# Swap by swap: a minibinder against a DUF6978 family protein

The target is a DUF6978 family protein from Schleiferilactobacillus harbinensis.

Target sequence: MNGAQYILHSYQGRRASKYSIHLRFSETHLYLIRLCINGSRHHNLDGTVVGVNDLHVYKHHEDTGDIESYAYSLDATPFSDIQGLSEALDKFMEYTINH

Starting minibinder: MSDSKKAMQFAFDEIKRIIDNVKPDESPFFITLYFDDSAYAEGIFVKGDRIIRVRYLAKNGKVIKLN

This is the structural model for those sequences.
Amino acid sequence: MNGAQYILHSYQGRRASKYSIHLRFSETHLYLIRLCINGSRHHNLDGTVVGVNDLHVYKHHEDTGDIESYAYSLDATPFSDIQGLSEALDKFMEYTINH
Amino acid sequence: MSDSKKAMQFAFDEIKRIIDNVKPDESPFFITLYFDDSAYAEGIFVKGDRIIRVRYLAKNGKVIKLN
């Protein structure tokens, strides 16, 4: 679709150490990718559990209409050593533009 | 770079500029940008009970604040 609209959302909590960034479609509100720092633990469908610092990648299954999310730990990602929302946004932009 | 990637780059640059100007005592806050292939963006900045809404259009390599 030409002219598709997106939402880029960033949040910083009361403490600067708690923040999140996500990208989603504006019309459907379907998520594409979400970074969470000091959020919640996440249980993946394959039984893995990731901690409060994670990267969620969303896959949209056209044949079933289902949306599958998968959370990754940040250890092997560009987000493993970020210091605050501003730096996280830089890394998030680089990650999303390259994908 | 495609037009959608240019709009995405603009949205990230605008969010980052807003975040870099947030004072240390201005938490919590949200910044939400809507953007498309036409390089339109709308930012909503919430601090406490104040809501600041800004709109942008990127045209000819320039960013124009609409409000």

Nothing here is measured in a lab: the structures and the effects on binding are all computed predictions.

## 1. p.Ile31Tyr

The p.Ile31Tyr swap, in the binder's first strand, comes out far behind the starting design in the prediction. Ile31 pairs with target Ser10 through a backbone hydrogen bond, whereas the mutant cannot be placed reliably on the target. Tyrosine offers the same backbone groups, so its bulky ring probably fits poorly beside the paired strands.

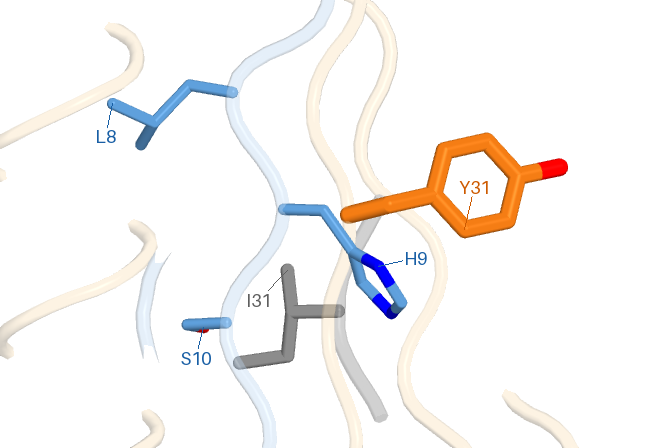
The p.Ile31Tyr swap, with the old side chain gray, the new one orange, and target Leu8, His9 and Ser10 blue. Throughout, dashed lines are the polar contacts of just the one model drawn; a bond that most other predictions lack is treated as absent in the text.

## 2. p.Phe12Leu

With p.Phe12Leu in its first helix, the binder comes out ahead in the prediction and becomes the best design so far. Phe12 lies against target Leu8, Leu89, Phe92 and Met93. Leucine keeps only Met93, which now meets binder Met8 in place of binder Gln9. Perhaps a slimmer hydrophobic side chain lets the helix settle better despite touching less.

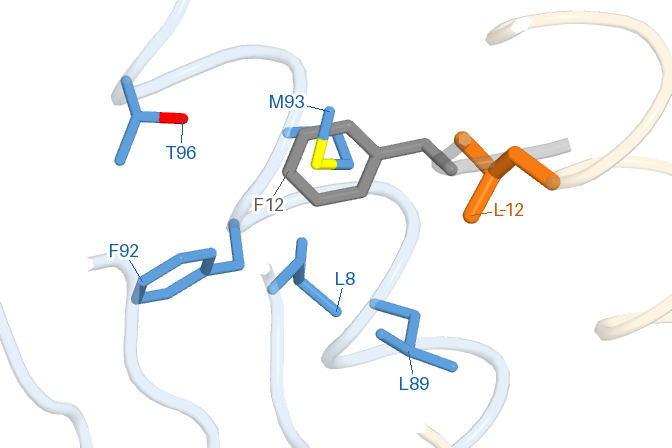
The p.Phe12Leu swap beside target Leu8, Leu89, Phe92 and Met93.

## 3. p.Tyr34Leu

The prediction puts p.Tyr34Leu, in the first strand, far behind the best design so far. Tyr34 rests on target Ile7, and with leucine no dependable bound arrangement emerges. Leucine could plausibly cover an isoleucine too, so this contact does not explain the drop.

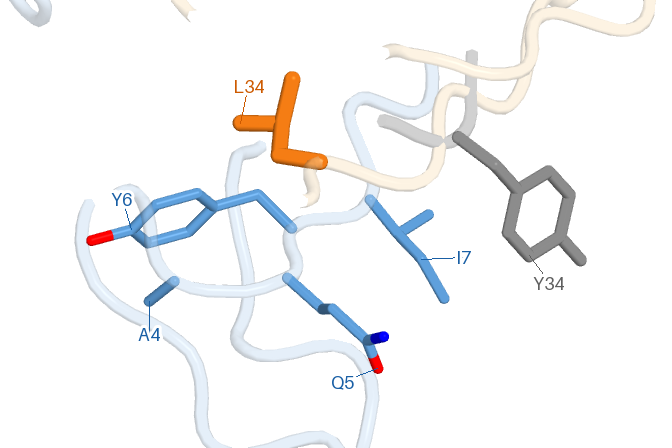
The p.Tyr34Leu swap, overlaid on the earlier design's pose, near target Ala4 through Ile7.

## 4. p.Leu12Pro, p.Ile19Ala, p.Phe29Leu, p.Phe35Trp

Together, p.Leu12Pro and p.Ile19Ala in the helix and p.Phe29Leu and p.Phe35Trp in the first strand come out far behind in the prediction. Beforehand, Leu12 touches target Met93, Ile19 and Phe29 share target Leu85, and Phe35 meets target Tyr6 and Leu23. Afterward, the binder's placement is uncertain. Proline may disrupt the helix, but no single swap can be blamed.

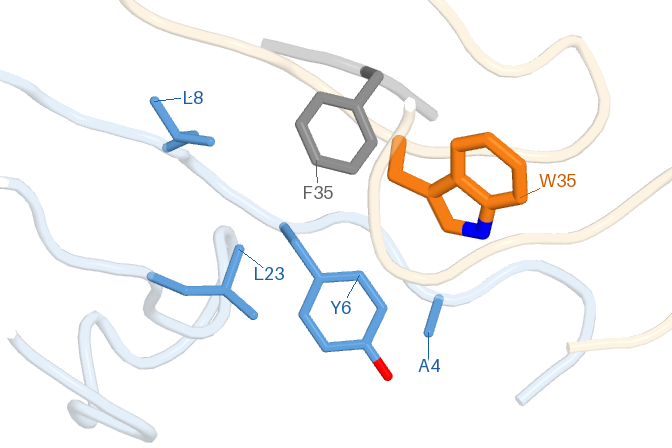
The p.Phe35Trp swap among target Ala4, Tyr6, Leu8 and Leu23.

## 5. p.Pro28Val, p.Ile31Thr

Pairing p.Pro28Val with p.Ile31Thr leaves the mutant far behind in the prediction. Pro28, in the loop before the first strand, sits against target Tyr11 and Gly13, while Ile31 pairs with target Ser10. The mutant yields no trustworthy complex. A looser loop or a less hydrophobic strand could be responsible.

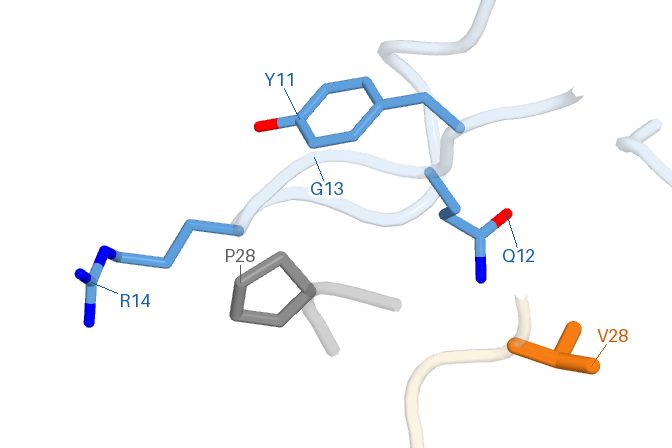
The p.Pro28Val swap, overlaid on the earlier design's pose, near target Tyr11 through Arg14.

## 6. p.Phe29Leu

On its own, p.Phe29Leu comes out far behind in the prediction. Phe29 forms a backbone hydrogen bond with target Gln12 and nestles against both that residue and target Leu85. With leucine, the binding mode is unresolved. The broad ring may bridge the target's strand and helix in a way leucine cannot.

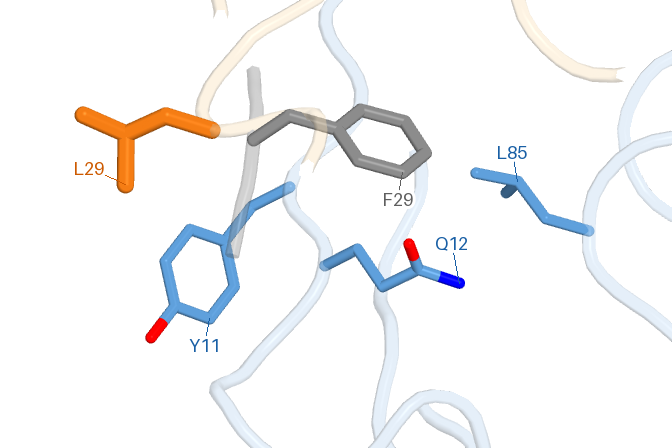
The p.Phe29Leu swap with target Tyr11, Gln12 and Leu85.

## 7. p.Val22Ala, p.Ser27Leu, p.Tyr34Leu, p.Ala39Gly

The loop swaps p.Val22Ala, p.Ser27Leu and p.Ala39Gly, combined with p.Tyr34Leu, come out far ahead in the prediction, and all are carried forward. Ser27 touches only target Arg14, while Leu27 also reaches target Gln12 and Ala16. Leu34 holds on to target Ile7, and binder Asp37 picks up target Met1. Binder positions 22 and 39 make no lasting contact before or after.

Leu27 may help by covering the carbon portions of the glutamine and arginine side chains, though its effect is not isolated. Notice that p.Tyr34Leu, so costly alone, is accommodated in this company.

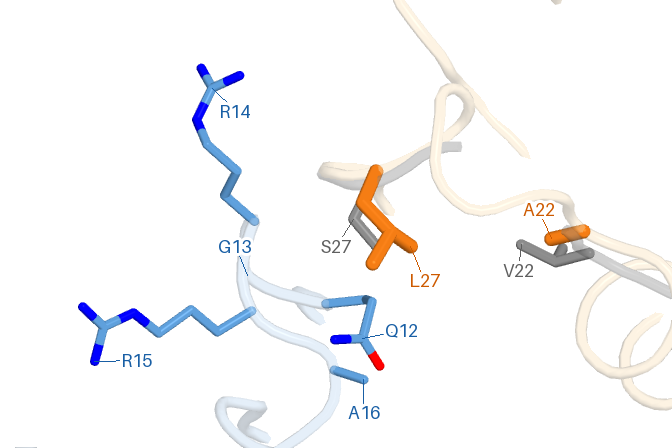
The p.Ser27Leu and p.Val22Ala swaps, with target Gln12 through Ala16.

## 8. p.Lys5Gln

Early in the helix, p.Lys5Gln comes out about level in the prediction and is not kept. Lysine and glutamine both just graze target Ile97, suggesting that charge matters little at this rim position. Binder Asp37 loses target Met1 at no evident cost.

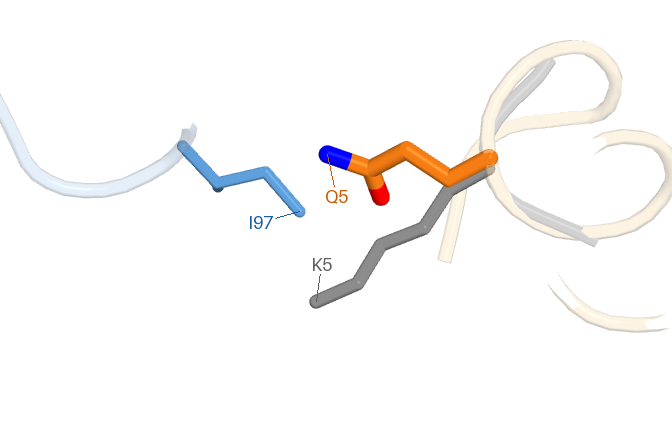
The p.Lys5Gln swap near target Ile97.

## 9. p.Asp36Gly, p.Ile64Arg

The mutant with p.Asp36Gly, just past the first strand, and p.Ile64Arg, in the fourth strand, comes out ahead in the prediction and is now the best design so far. Asp36 leans on target Gln5, whereas glycine only brushes target Ala4, Gln5 and Tyr6. Binder Ile31 gains a backbone hydrogen bond to target His9, and binder Asp37 loses target Met1.

Glycine's flexibility may ease strand pairing. Neither residue at binder position 64 steadily touches the target, but an indirect contribution remains possible.

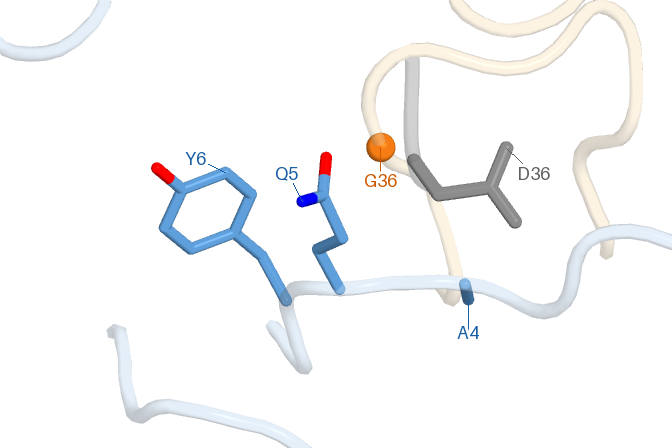
The p.Asp36Gly swap alongside target Ala4, Gln5 and Tyr6.

## 10. p.Leu34Phe, p.Asp37Asn

Combining p.Leu34Phe with p.Asp37Asn gives roughly a tie in the prediction, so neither is adopted. Phenylalanine covers target Ile7 as leucine does. In the following loop, Asp37 touches target Gln5 and makes a backbone hydrogen bond to it, while Asn37 merely skims target Gly3. Either the lost contacts matter little or the swaps offset each other.

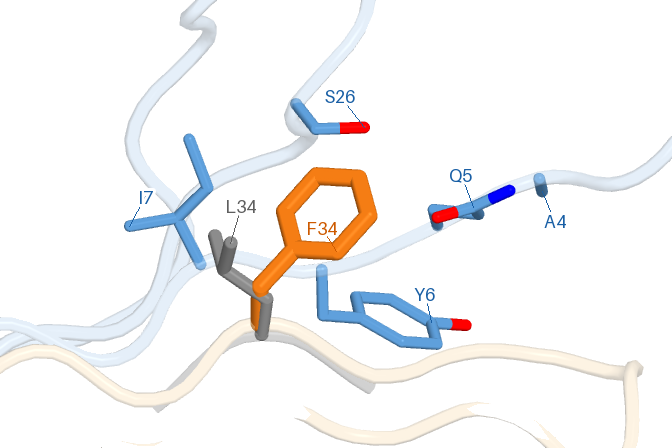
The p.Leu34Phe swap with target Ala4 through Ile7 and Ser26.

## 11. p.Leu33Ala

Trimming a first-strand side chain with p.Leu33Ala puts the mutant behind in the prediction. Alanine retains the backbone hydrogen bond with target Leu8 but loses the packing against it, and binder Leu34 slips off target Ile7. Binder Lys5 gains target Ile97, while binder Asp13 approaches the similarly negative target Asp90. Lost hydrophobic contact is a likely cost, possibly compounded by repulsion.

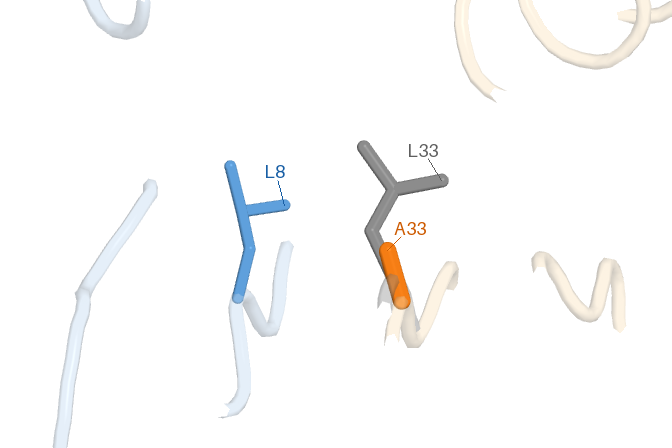
The p.Leu33Ala swap opposite target Leu8.

## 12. p.Leu12Met

The helix swap p.Leu12Met finishes about even in the prediction, and leucine stays. In the best design so far, Leu12 contacts target Leu89, and methionine adds target Met93. Either aliphatic side chain seems to suit this hydrophobic patch, with no clear reward for extra reach.

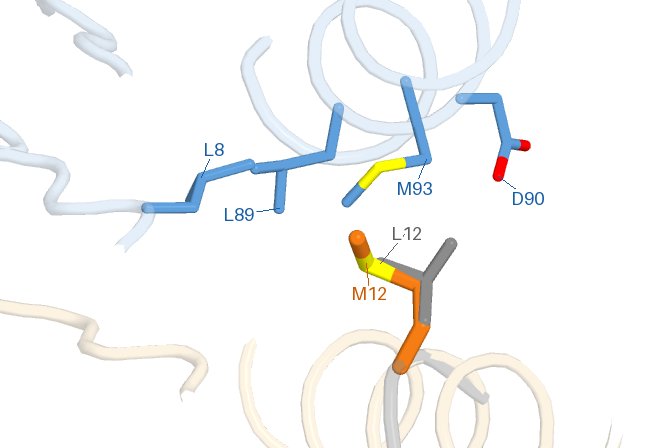
The p.Leu12Met swap near target Leu8, Leu89, Asp90 and Met93.

## 13. p.Asp20Asn, p.Phe29Lys

With p.Asp20Asn in the helix and p.Phe29Lys in the first strand, the design comes out behind in the prediction. Asn20 preserves the hydrogen bond to target Ser86. Lys29 keeps the pairing with target Gln12, adds a hydrogen bond to its backbone and touches target Tyr11, but gives up the ring's packing against target Gln12 and Leu85. The preceding binder loop also sheds contacts. Losing the ring is the likelier cause, given mutant 6.

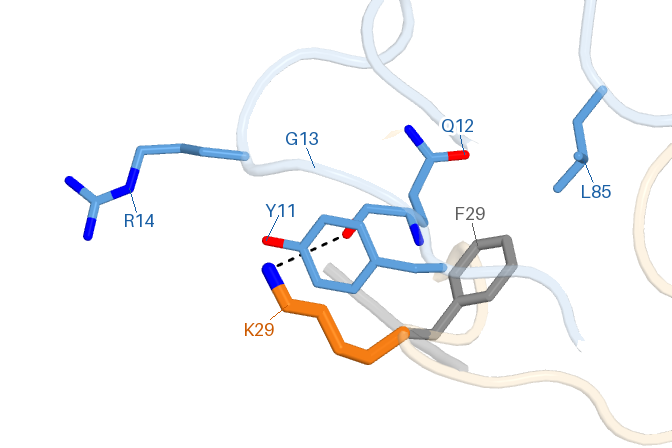
The p.Phe29Lys swap with target Tyr11 through Arg14 and Leu85.

## 14. p.Lys16Asn

The prediction is essentially unchanged by the helix swap p.Lys16Asn, which is not retained. Lysine's salt bridge with target Asp90 becomes a hydrogen bond, and contact with target Ser86 persists. A neutral polar partner apparently serves about as well as a charged one.

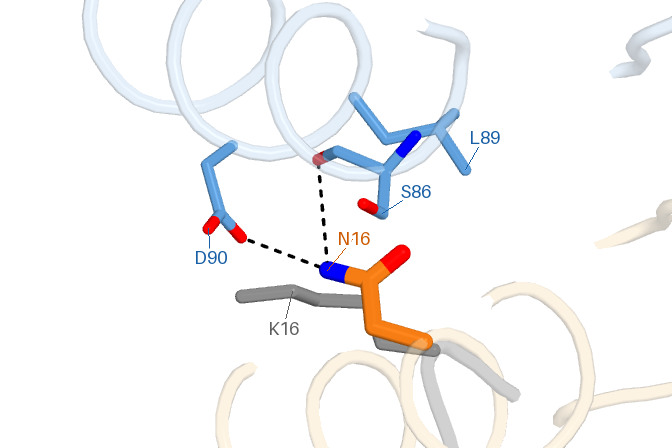
The p.Lys16Asn swap beside target Ser86, Leu89 and Asp90.

## 15. p.Asp20Asn, p.Leu27Ile, p.Leu34Ala, p.Asp37Pro

As a set, p.Asp20Asn, p.Leu27Ile, p.Leu34Ala and p.Asp37Pro fall behind in the prediction. Asn20 still bonds to target Ser86, and Ile27 keeps target Arg14 but loses target Gln12. Ala34 scarcely reaches target Ile7. Pro37, which has no backbone amide hydrogen, touches target Gln5 without the former hydrogen bond. Small losses at both ends of the binder's strand may add up.

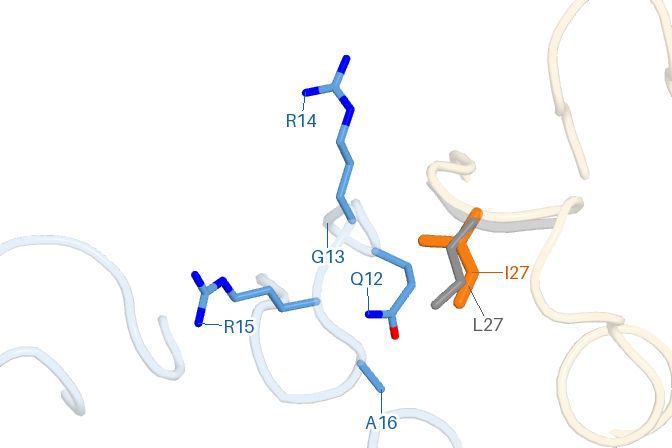
The p.Leu27Ile swap next to target Gln12 through Ala16.

## 16. p.Ile15Ala, p.Leu27Gly, p.Phe29Leu, p.Gly36Leu

The mutant carrying p.Ile15Ala, p.Leu27Gly, p.Phe29Leu and p.Gly36Leu comes out behind in the prediction. Gly27 loses target Gln12 and Arg14, and Leu29 retains only its backbone pairing with target Gln12. In the helix, Ala15 grazes target Leu89 where Ile15 has no consistent contact, and in the loop Leu36 settles against target Gly3 and Ala4. The new contacts seem not to repay the packing lost at binder positions 27 and 29, though the effects cannot be separated.

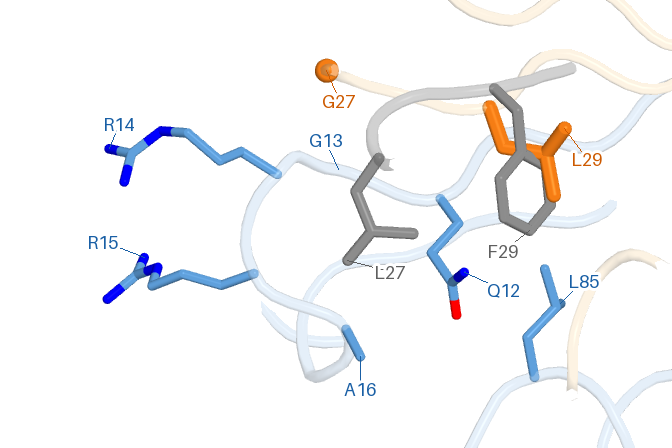
The p.Phe29Leu and p.Leu27Gly swaps with target Gln12 through Ala16 and Leu85.

## 17. p.Met8Gln, p.Phe29Leu, p.Gly36Pro, p.Ile52Glu

The prediction places the combination of p.Met8Gln, p.Phe29Leu, p.Gly36Pro and p.Ile52Glu far behind. The helix contact between Met8 and target Met93 dwindles with glutamine, Leu29 misses target Leu85, and Pro36 hardly meets target Gln5. Binder Pro28 also leaves target Tyr11 and Gly13. Position 52, in the binder's third strand, has no stable target contact either way, though a charge there might unsettle the fold.

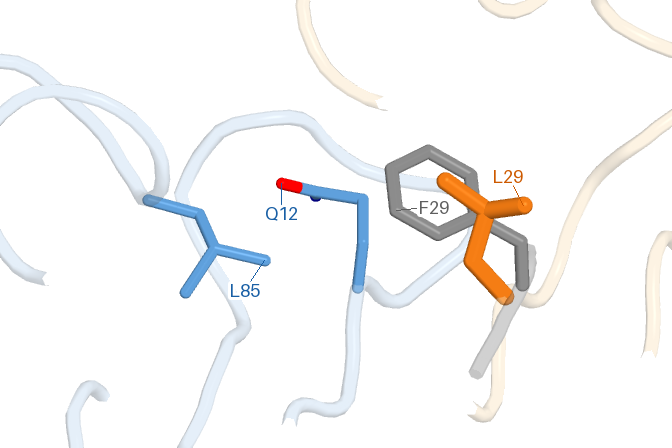
The p.Phe29Leu swap near target Gln12 and Leu85.

## 18. p.Leu33Asn

The single swap p.Leu33Asn comes out far behind in the prediction. Like leucine, asparagine pairs with target Leu8 and lies against it, but binder Ile31 and Thr32 lose their hydrogen bonds to target His9. Pressing a polar amide against a hydrophobic neighbor is probably unfavorable. Together with p.Leu33Ala, this suggests the position needs both bulk and nonpolar character.

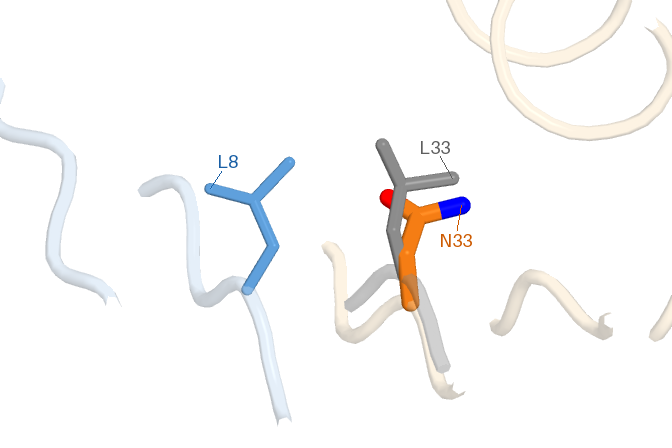
The p.Leu33Asn swap beside target Leu8.

## What this target wants from a binder

The best design overall is mutant 9, far ahead of the start in the prediction. It carries p.Phe12Leu, p.Val22Ala, p.Ser27Leu, p.Tyr34Leu, p.Asp36Gly, p.Ala39Gly and p.Ile64Arg.

Final sequence: MSDSKKAMQFALDEIKRIIDNAKPDELPFFITLLFGDSGYAEGIFVKGDRIIRVRYLAKNGKVRKLN

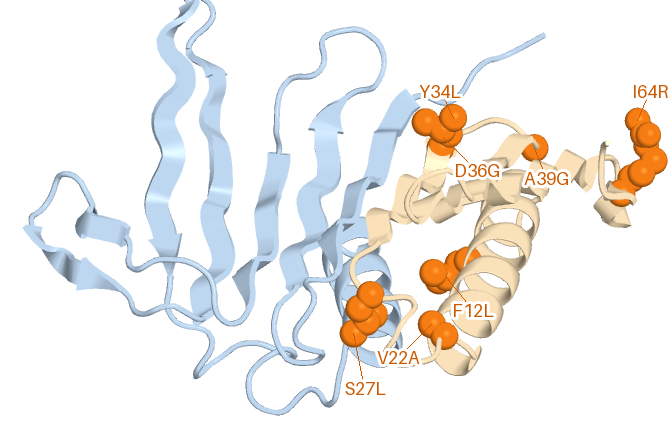
The whole final complex, with the target pale blue, the binder pale orange, and side chains that differ from the start as orange spheres.

The predictions favor a binder strand, residues 29 to 35, that pairs with target Gln5 through Gln12 and supports that pairing with hydrophobic side chains. The clearest preferences are Phe29 reaching target Leu85, isoleucine over tyrosine at 31, and Leu33 against target Leu8. Phe35 contacts target Tyr6, Leu23 and Met93, but is never varied alone. Binder position 34 appears to suit a sizeable hydrophobic residue over target Ile7, with the choice depending on context. Leu27 and Gly36 are favored in the flanking loops, although only as parts of combined swaps.

On the binder's helix, the predictions favor leucine or methionine at 12, facing target Leu89 and Met93, and accept lysine or asparagine at 16, facing target Asp90. Binder Met8, Ile19 and Asp20 complete that face, with their individual contributions untested.

The swaps to avoid, on these predictions, remove the ring at 29, put tyrosine at 31, or make 33 small or polar. Keeping a residue's backbone hydrogen bond is not enough to preserve predicted binding when its side chain no longer suits its neighbors.